The target is UPF0335 protein SAMN06295910_1342, or possibly one domain of it: MAEGTVAADELRLLIERIERLEEEKKAIADDVKDVYGEAKARGYDTKTMRAIVRLRKMEKNARDEAEALLETYKAALGLG

The starting design is an 86-residue minibinder: PSLIDLLIAYLDYMLMELGPFLAYALFGIGAGDDDVVVDGGDGDEGPLGEAIAAKYLRKFDRFKNSVNDVKSDLRDLRDRLERASS

Co-folded model of the target and the binder:
């Protein structure tokens, strides 16, 4: 059996796990941001708000780059 | 570099982004780097309190363990492919 075929299936499953991890990361980050948004409405700590804005910008850029690369590789591997 | 190497680097990036975000958001740790510059605070427990911090630290630990599991599987796959191709 060609090891490349087994490797492609394995890689597909790992990419699906990575996609779930992306969703979990976003959920954790969004949940914490929502808690801080409530704190802002009640009297907030500005250092936390500025850090959240900074991290949101970084997460978006990194996600956009990674998604573009993953789409290229998914097409090459026949995943979508 | 292979697709596998790029995926490993992407996983490392996710940890590098989420970990410091949580350390800062939950405990105020990380002020002093040029990317995380905020007004000083004196919350040893952090702005949200220790009980909330513990909740999200557990979520991060699960996430980190899951990321490390995928990285290990990716490295194993890469090593097997390198043996098969040499």
């Amino acid at each position: 059996m060609a090891e490349g075929t087994v490797a492609a299936d394995e890689l597909r499953l790992l990419i699906e796990r990575i996609e779930r991890l992306e969703e979990e990361k976003k959920a954790i980050a969004d949940d914490v941001k929502d808690v801080y948004g409530e704190a802002k409405a009640r009297g907030y700590d500005t250092k936390t708000m500025r850090a959240i804005v900074r991290l949101r910008k970084m997460e978006k850029n990194a996600r956009d780059e990674a998604e573009a690369l993953l789409e290229t590789y998914k097409a090459a591997l026949g995943l979508g | 570099p292979s697709l596998i190497d790029l995926l490993i680097a992407y996983l490392d990036y996710m940890l590098m982004e989420l970990g410091p975000f949580l350390a800062y958001a939950l405990f105020g740790i990380g002020a002093g780097d040029d990317d995380v510059v905020v007004d000083g605070g004196d919350g040893d427990e952090g702005p949200l309190g220790e009980a909330i911090a513990a909740k999200y630290l557990r979520k991060f630990d699960r996430f980190k363990n899951s990321v490390n599991d995928v990285k290990s599987d990716l490295r194993d796959l890469r090593d097997r492919l390198e043996r098969a191709s040499s």

The site is mostly helical. The binder's two helices, joined by a loop, lie along a hydrophobic stripe that includes target L14, I18, L21, I28, V32 and Y36, edged by charged residues such as E10, R17 and K25. Each candidate alters the baseline, meaning the best design so far, and is compared with it. All the structures and binding effects described here are computed, and none has been measured.

What does G41A do in the binder's loop?

Prediction: Binding stays about the same. The pose shifts, but neither glycine nor alanine makes steady contact with the target, so the added methyl group has no obvious partner.

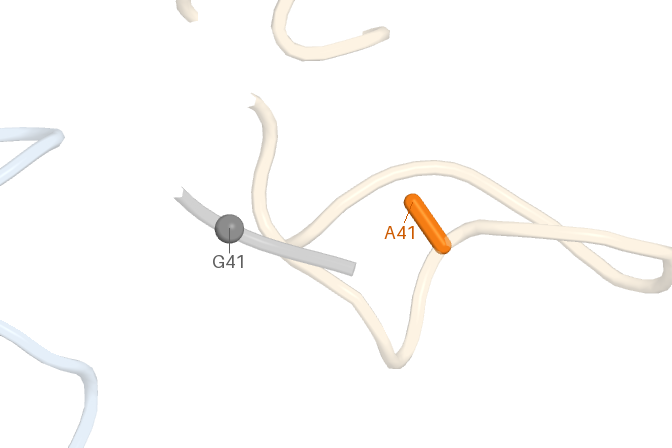
G41A, with no target residue near enough to draw; close-ups show old side chains in gray, new ones in orange and target residues in blue. These views use one predicted model apiece and draw its polar contacts as dashes; the text goes by what most predictions agree on, which may be fewer bonds.

How do F21W, Y24F and L74V fare together?

Prediction: They are predicted to weaken binding. Binder W21 keeps target V32 and K33, trading A29 for Y36 and R56. The new F24 reaches target Y36, T48 and I52, while V74 stays on target L14. As the pose shifts, binder L22 loses target I28 and binder F63 picks it up. The larger ring may disturb the fit, though no change is isolated.

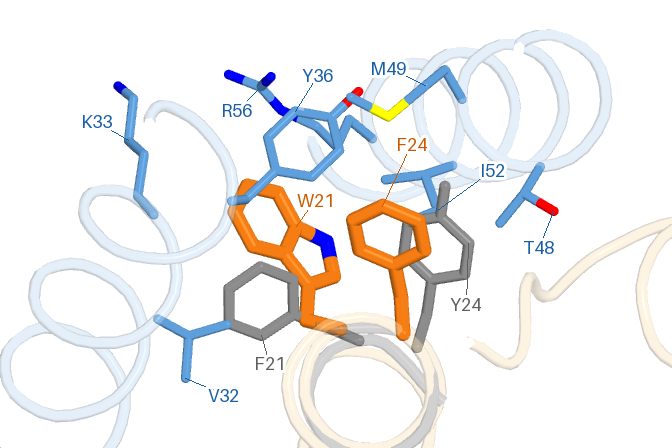
F21W and Y24F, with target V32, K33, Y36, T48, I52 and R56.

What about L6V, Y10F, Y24F and G40A?

Prediction: Little changes overall. Without its hydroxyl, binder residue 10 loses a hydrogen bond to target E22, but still packs there and against I18, and adds L70. Binder V6 meets target Y73, binder F24 meets A51, I52 and L55, and binder A40 has no steady partner. The gains may offset lost packing on target A29 and I28.

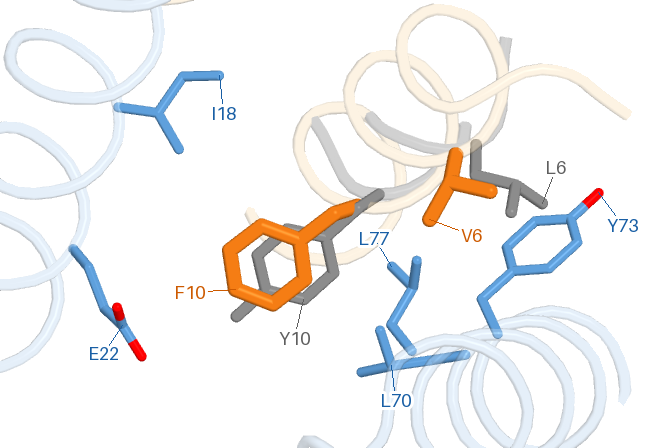
Y10F and L6V, with target I18, E22, L70, Y73 and L77.

What happens with A25Q, G41A and L48R?

Prediction: This candidate is predicted to strengthen binding and becomes the baseline. Binder A25 only grazed target V32 and Y36, whereas the longer glutamine packs against V32. Binder R48 gives up leucine's contacts with target V35 and Y36, and binder L26 settles onto Y36 in a shifted pose. G41A again makes no steady contact and was neutral alone, which points toward the other changes or the combination.

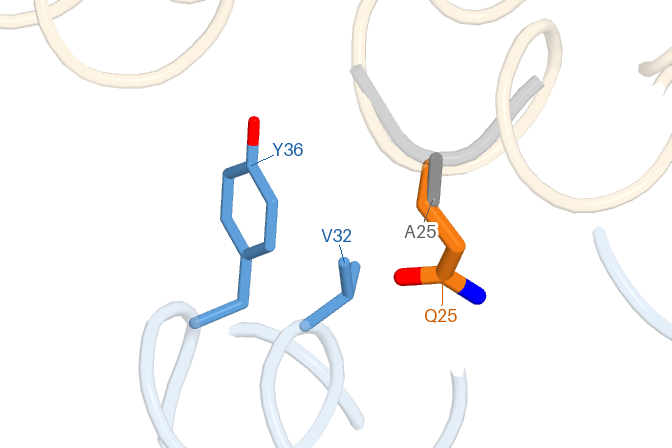
A25Q, with target V32 and Y36.

What does L11F do on its own?

Prediction: It is predicted to weaken binding sharply, and the model cannot place the binder with confidence. Binder L11 rested against target I18. A rigid aromatic ring may be too bulky there, although the uncertain structure cannot confirm a clash.

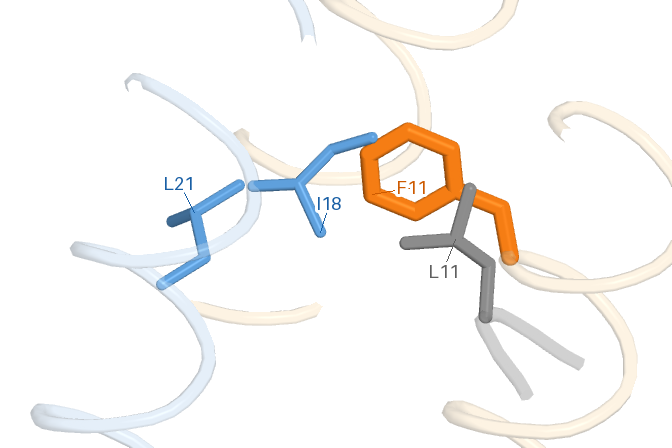
L11F, with target I18 and L21.

How does V70T compare?

Prediction: Binding is essentially unchanged. Binder V70 packed against target R17, I18 and L21. Threonine is similar in size but carries a hydroxyl, and it forms a hydrogen bond to R17 instead, which may compensate for the lost packing.

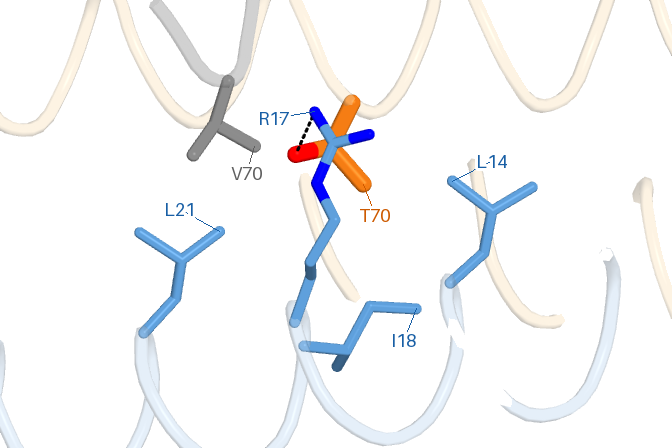
V70T, with target L14, R17, I18 and L21.

What comes of L11Y, L26I, A31M and D69N?

Prediction: The set is predicted to weaken binding greatly, leaving no reliable pose. In the baseline, binder L11, L26 and A31 contact target I18, Y36 and K47 respectively, and binder D69 brushes R17. The ring at position 11 is the natural suspect, since phenylalanine alone had a similar effect, but the other changes may contribute.

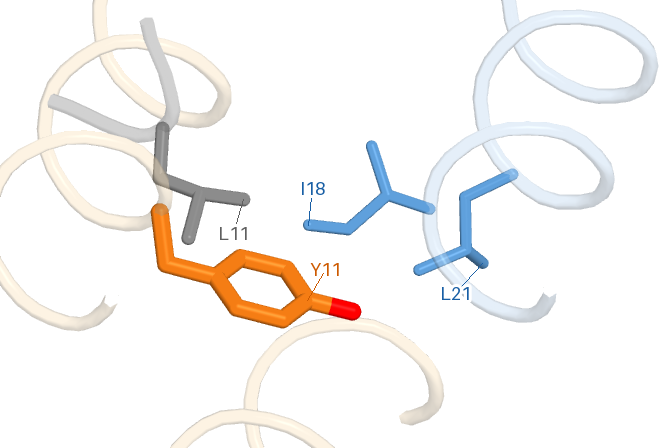
L11Y, with target I18 and L21.

And L11G with L57M and D69Y?

Prediction: Binding holds roughly level. Binder G11 loses the contact with target I18, binder M57 loses leucine's contacts with target L70 and K74, and binder Y69 only skims R17, as aspartate did. Since removing the side chain at position 11 is tolerated here, the aromatic variants probably suffered from excess bulk more than from losing leucine.

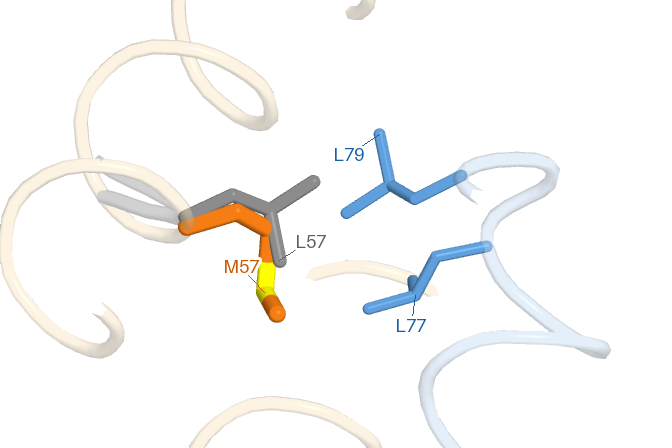
L57M, with target L77 and L79.

What is the effect of A31I?

Prediction: There is no appreciable difference. Binder A31 touched target K47 from the loop, while isoleucine finds no steady partner in the shifted pose. That alanine contact seems to matter little.

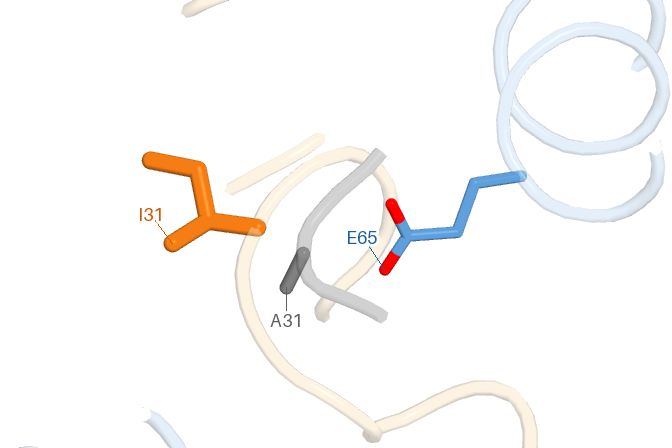
A31I, with target E65.

Where does M14L leave the design?

Prediction: It ends up about even with the baseline. Leucine keeps methionine's packing against target E22 and K25, whose side chains have nonpolar stems, but no longer reaches L21. Either hydrophobic residue appears to serve at this binder position.

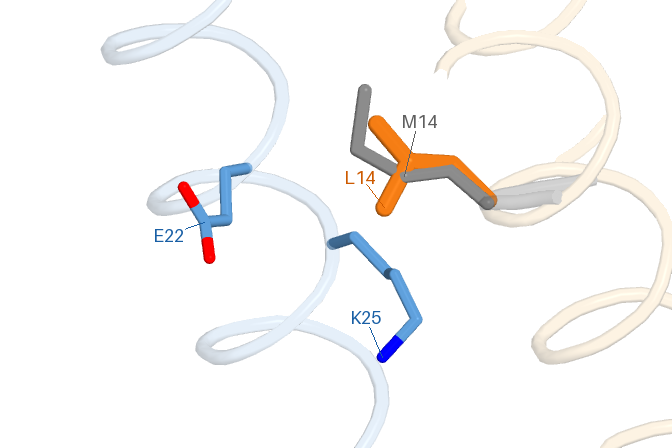
M14L, with target E22 and K25.

What follows from M16Q, P20V, Q25E and V67T?

Prediction: Binding hardly moves. Binder residue 16 switches from target R63 to M58, and residue 20 keeps L55 while exchanging A66 for M58. Binder E25 packs against target V32 as glutamine did, suggesting that length matters more than charge for this contact. Binder T67, like the valine, is only lightly in touch with target L21.

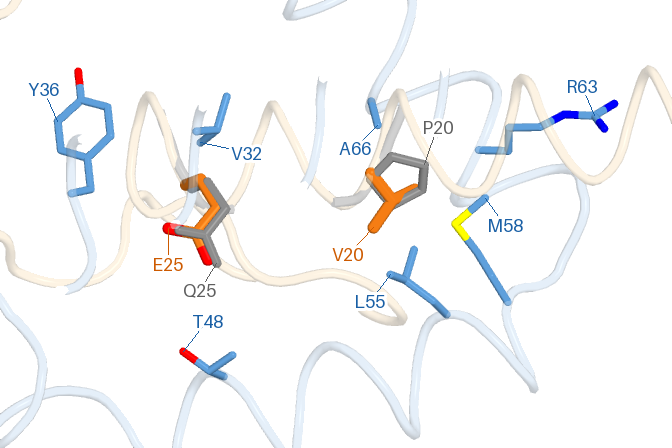
Q25E and P20V, with target V32, Y36, L55, M58, R63 and A66.

How do L18N, G19L, P20N and L81V play out?

Prediction: Together they are predicted to weaken binding. Binder N18 keeps target K25 but loses I28, and binder N20 loses proline's contacts with target L55 and A66. Binder L19 gains packing on target L70 and Y73, while V81 remains marginal at A7. Putting polar amides where hydrophobic contacts were plausibly costs more than the new packing repays.

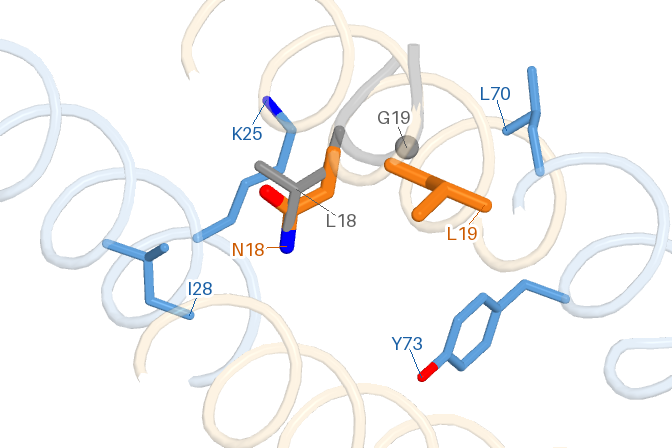
G19L and L18N, with target K25, I28, L70 and Y73.

What about L3Y, G30D, A31L and F63L?

Prediction: This combination is also predicted to weaken binding. Binder Y3 packs more fully on target L11, and binder L63 retains target L21, E24 and K25. In the loop, D30 and L31 give up a faint contact with target A51 and packing on K47. Binder K59 gains a salt bridge to target D31, but binder Y56 loses its hydrogen bond to D31 and its packing on V35. Those indirect losses may matter, though the cause is unresolved.

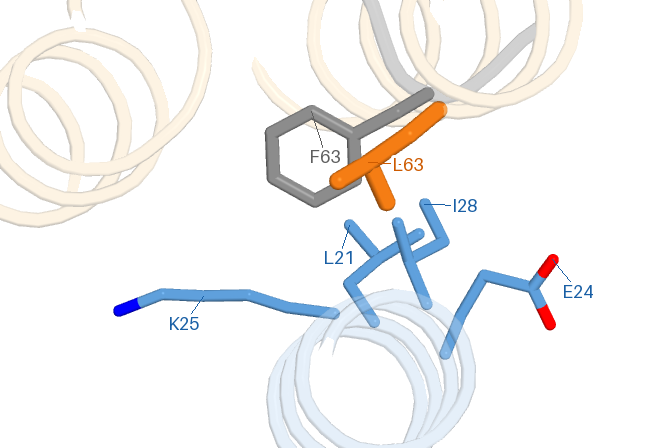
F63L, with target L21, E24, K25 and I28.

What do Y10D, F27T, I29Q and R48L bring?

Prediction: These changes are predicted to strengthen binding, and all carry forward into a new baseline. Binder residue 27 leaves target L70 and Y73 to pack against R54 and make a backbone hydrogen bond with it. The restored binder L48 packs on target Y44 and M49, while binder D44 and E45 gain contacts with target Y44, T48 and M49.

Meanwhile, binder D10 gives up tyrosine's hydrogen bond to target E22 and most of its contact with I18, and binder Q29 loses target L69. The benefit may come from the shifted pose engaging target Y44 through R54, but no single change can take the credit.

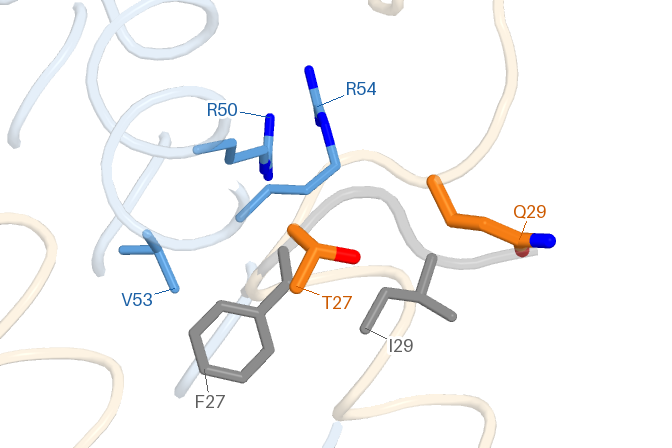
F27T and I29Q, with target R50, V53 and R54.

How does the design respond to L3V, L18F and E45L?

Prediction: The changes are predicted to weaken binding. Binder V3 loses a faint contact with target L11, and binder F18 keeps K25 and I28 but loses A29. Binder L45 packs on target Y44, T48 and M49, yet cannot make glutamate's hydrogen bond to the target D45 backbone. Binder M14 also loses target L21 and K25, and binder E17 loses its salt bridge to K25, perhaps because the nearby ring crowds them.

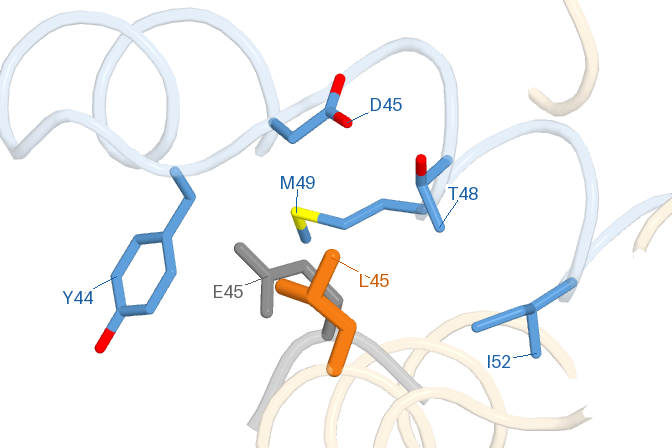
E45L, with target Y44, D45, T48, M49 and I52.

What happens with Q25A, E45Q and Y56F?

Prediction: They are predicted to weaken binding by a wide margin. In this baseline, binder Q25 packs on target V32 and hydrogen-bonds to R50, and alanine does neither. Binder Q45 loses glutamate's hold on target D45, T48 and M49. Binder F56 still packs on target D31, V32 and V35, but lacks the hydroxyl that bonded to D31. The pose shifts, bringing binder D10 near the like-charged target E22. The lost hydrogen bonds are a likely cause, though their individual weights are unknown.

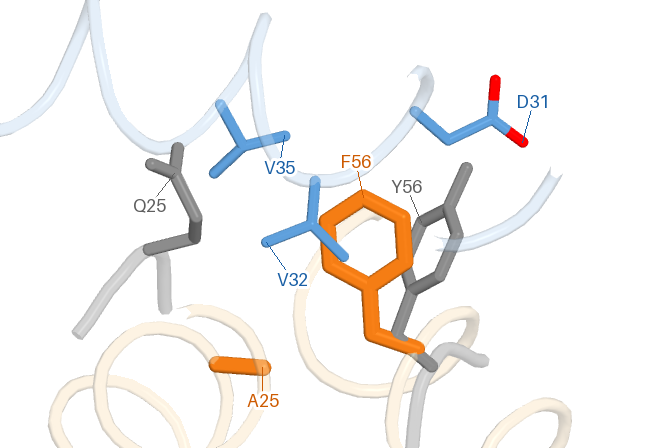
Y56F and Q25A, with target D31, V32 and V35.

What does P47R do in the binder's second helix?

Prediction: It is predicted to strengthen binding and becomes the baseline. Neither proline nor arginine contacts the target steadily in this setting, so direct contacts do not explain the gain. Elsewhere, binder F21 and L26 gain packing on target V32 and Y36 respectively, while binder Y56 loses its hydrogen bond to the D31 backbone. Replacing proline may let the helix settle differently.

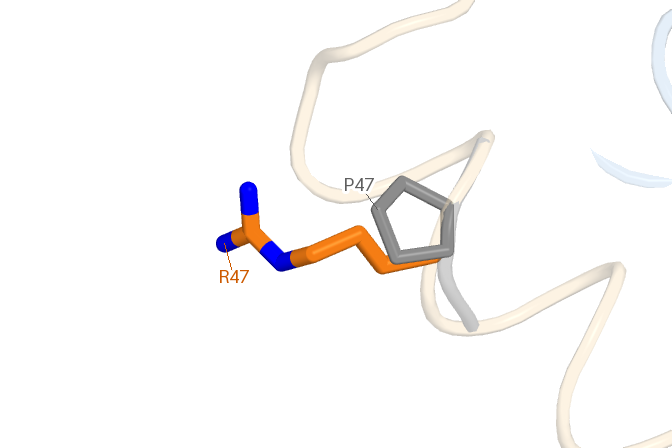
P47R, with no target residue near enough to draw.

The best design overall carries Y10D, A25Q, F27T, I29Q, G41A and P47R, with position 48 back at leucine. It is predicted to bind far better than the start, with a confidently modelled interface.

Its sequence is: PSLIDLLIADLDYMLMELGPFLAYQLTGQGAGDDDVVVDGADGDEGRLGEAIAAKYLRKFDRFKNSVNDVKSDLRDLRDRLERASS

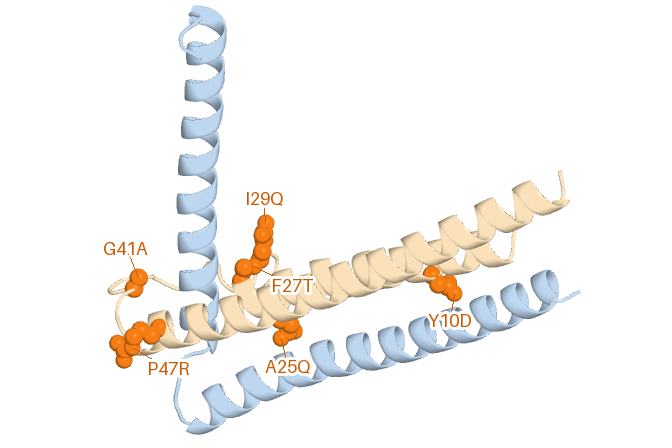
The final complex, with the target in pale blue, the binder in pale orange and side chains that differ from the start as orange spheres.

For this target, the predictions favor hydrophobic side chains along the long helical stripe. Binder L7, L11, M14, L18, F21, L22 and L26 cover target I15 through Y36, while binder F63, V67, V70, L74 and L77 follow the stripe from I28 back to A7. Leucine is tolerated at binder position 14 and threonine at 70. At the edges, binder E17, D73 and R80 form salt bridges with target K25, R17 and E10.

The predictions also favor engaging target Y44 through R56. Binder L48 supplies hydrophobic packing on target Y44 and M49, and binder D42 and E50 pair with target R56. Binder Q25, T27 and E45 hydrogen-bond to target R50, R54 and the D45 backbone, while binder Y56 offers both a ring and a hydroxyl at target D31. Arginine is preferred to proline at binder position 47, apparently for indirect reasons.

The clearest thing to avoid is an aromatic ring at binder position 11. Asparagine or phenylalanine at 18, tryptophan at 21, and the combined loss of Q25, E45 and Y56 also accompany weaker predicted binding, although that evidence comes only from grouped changes.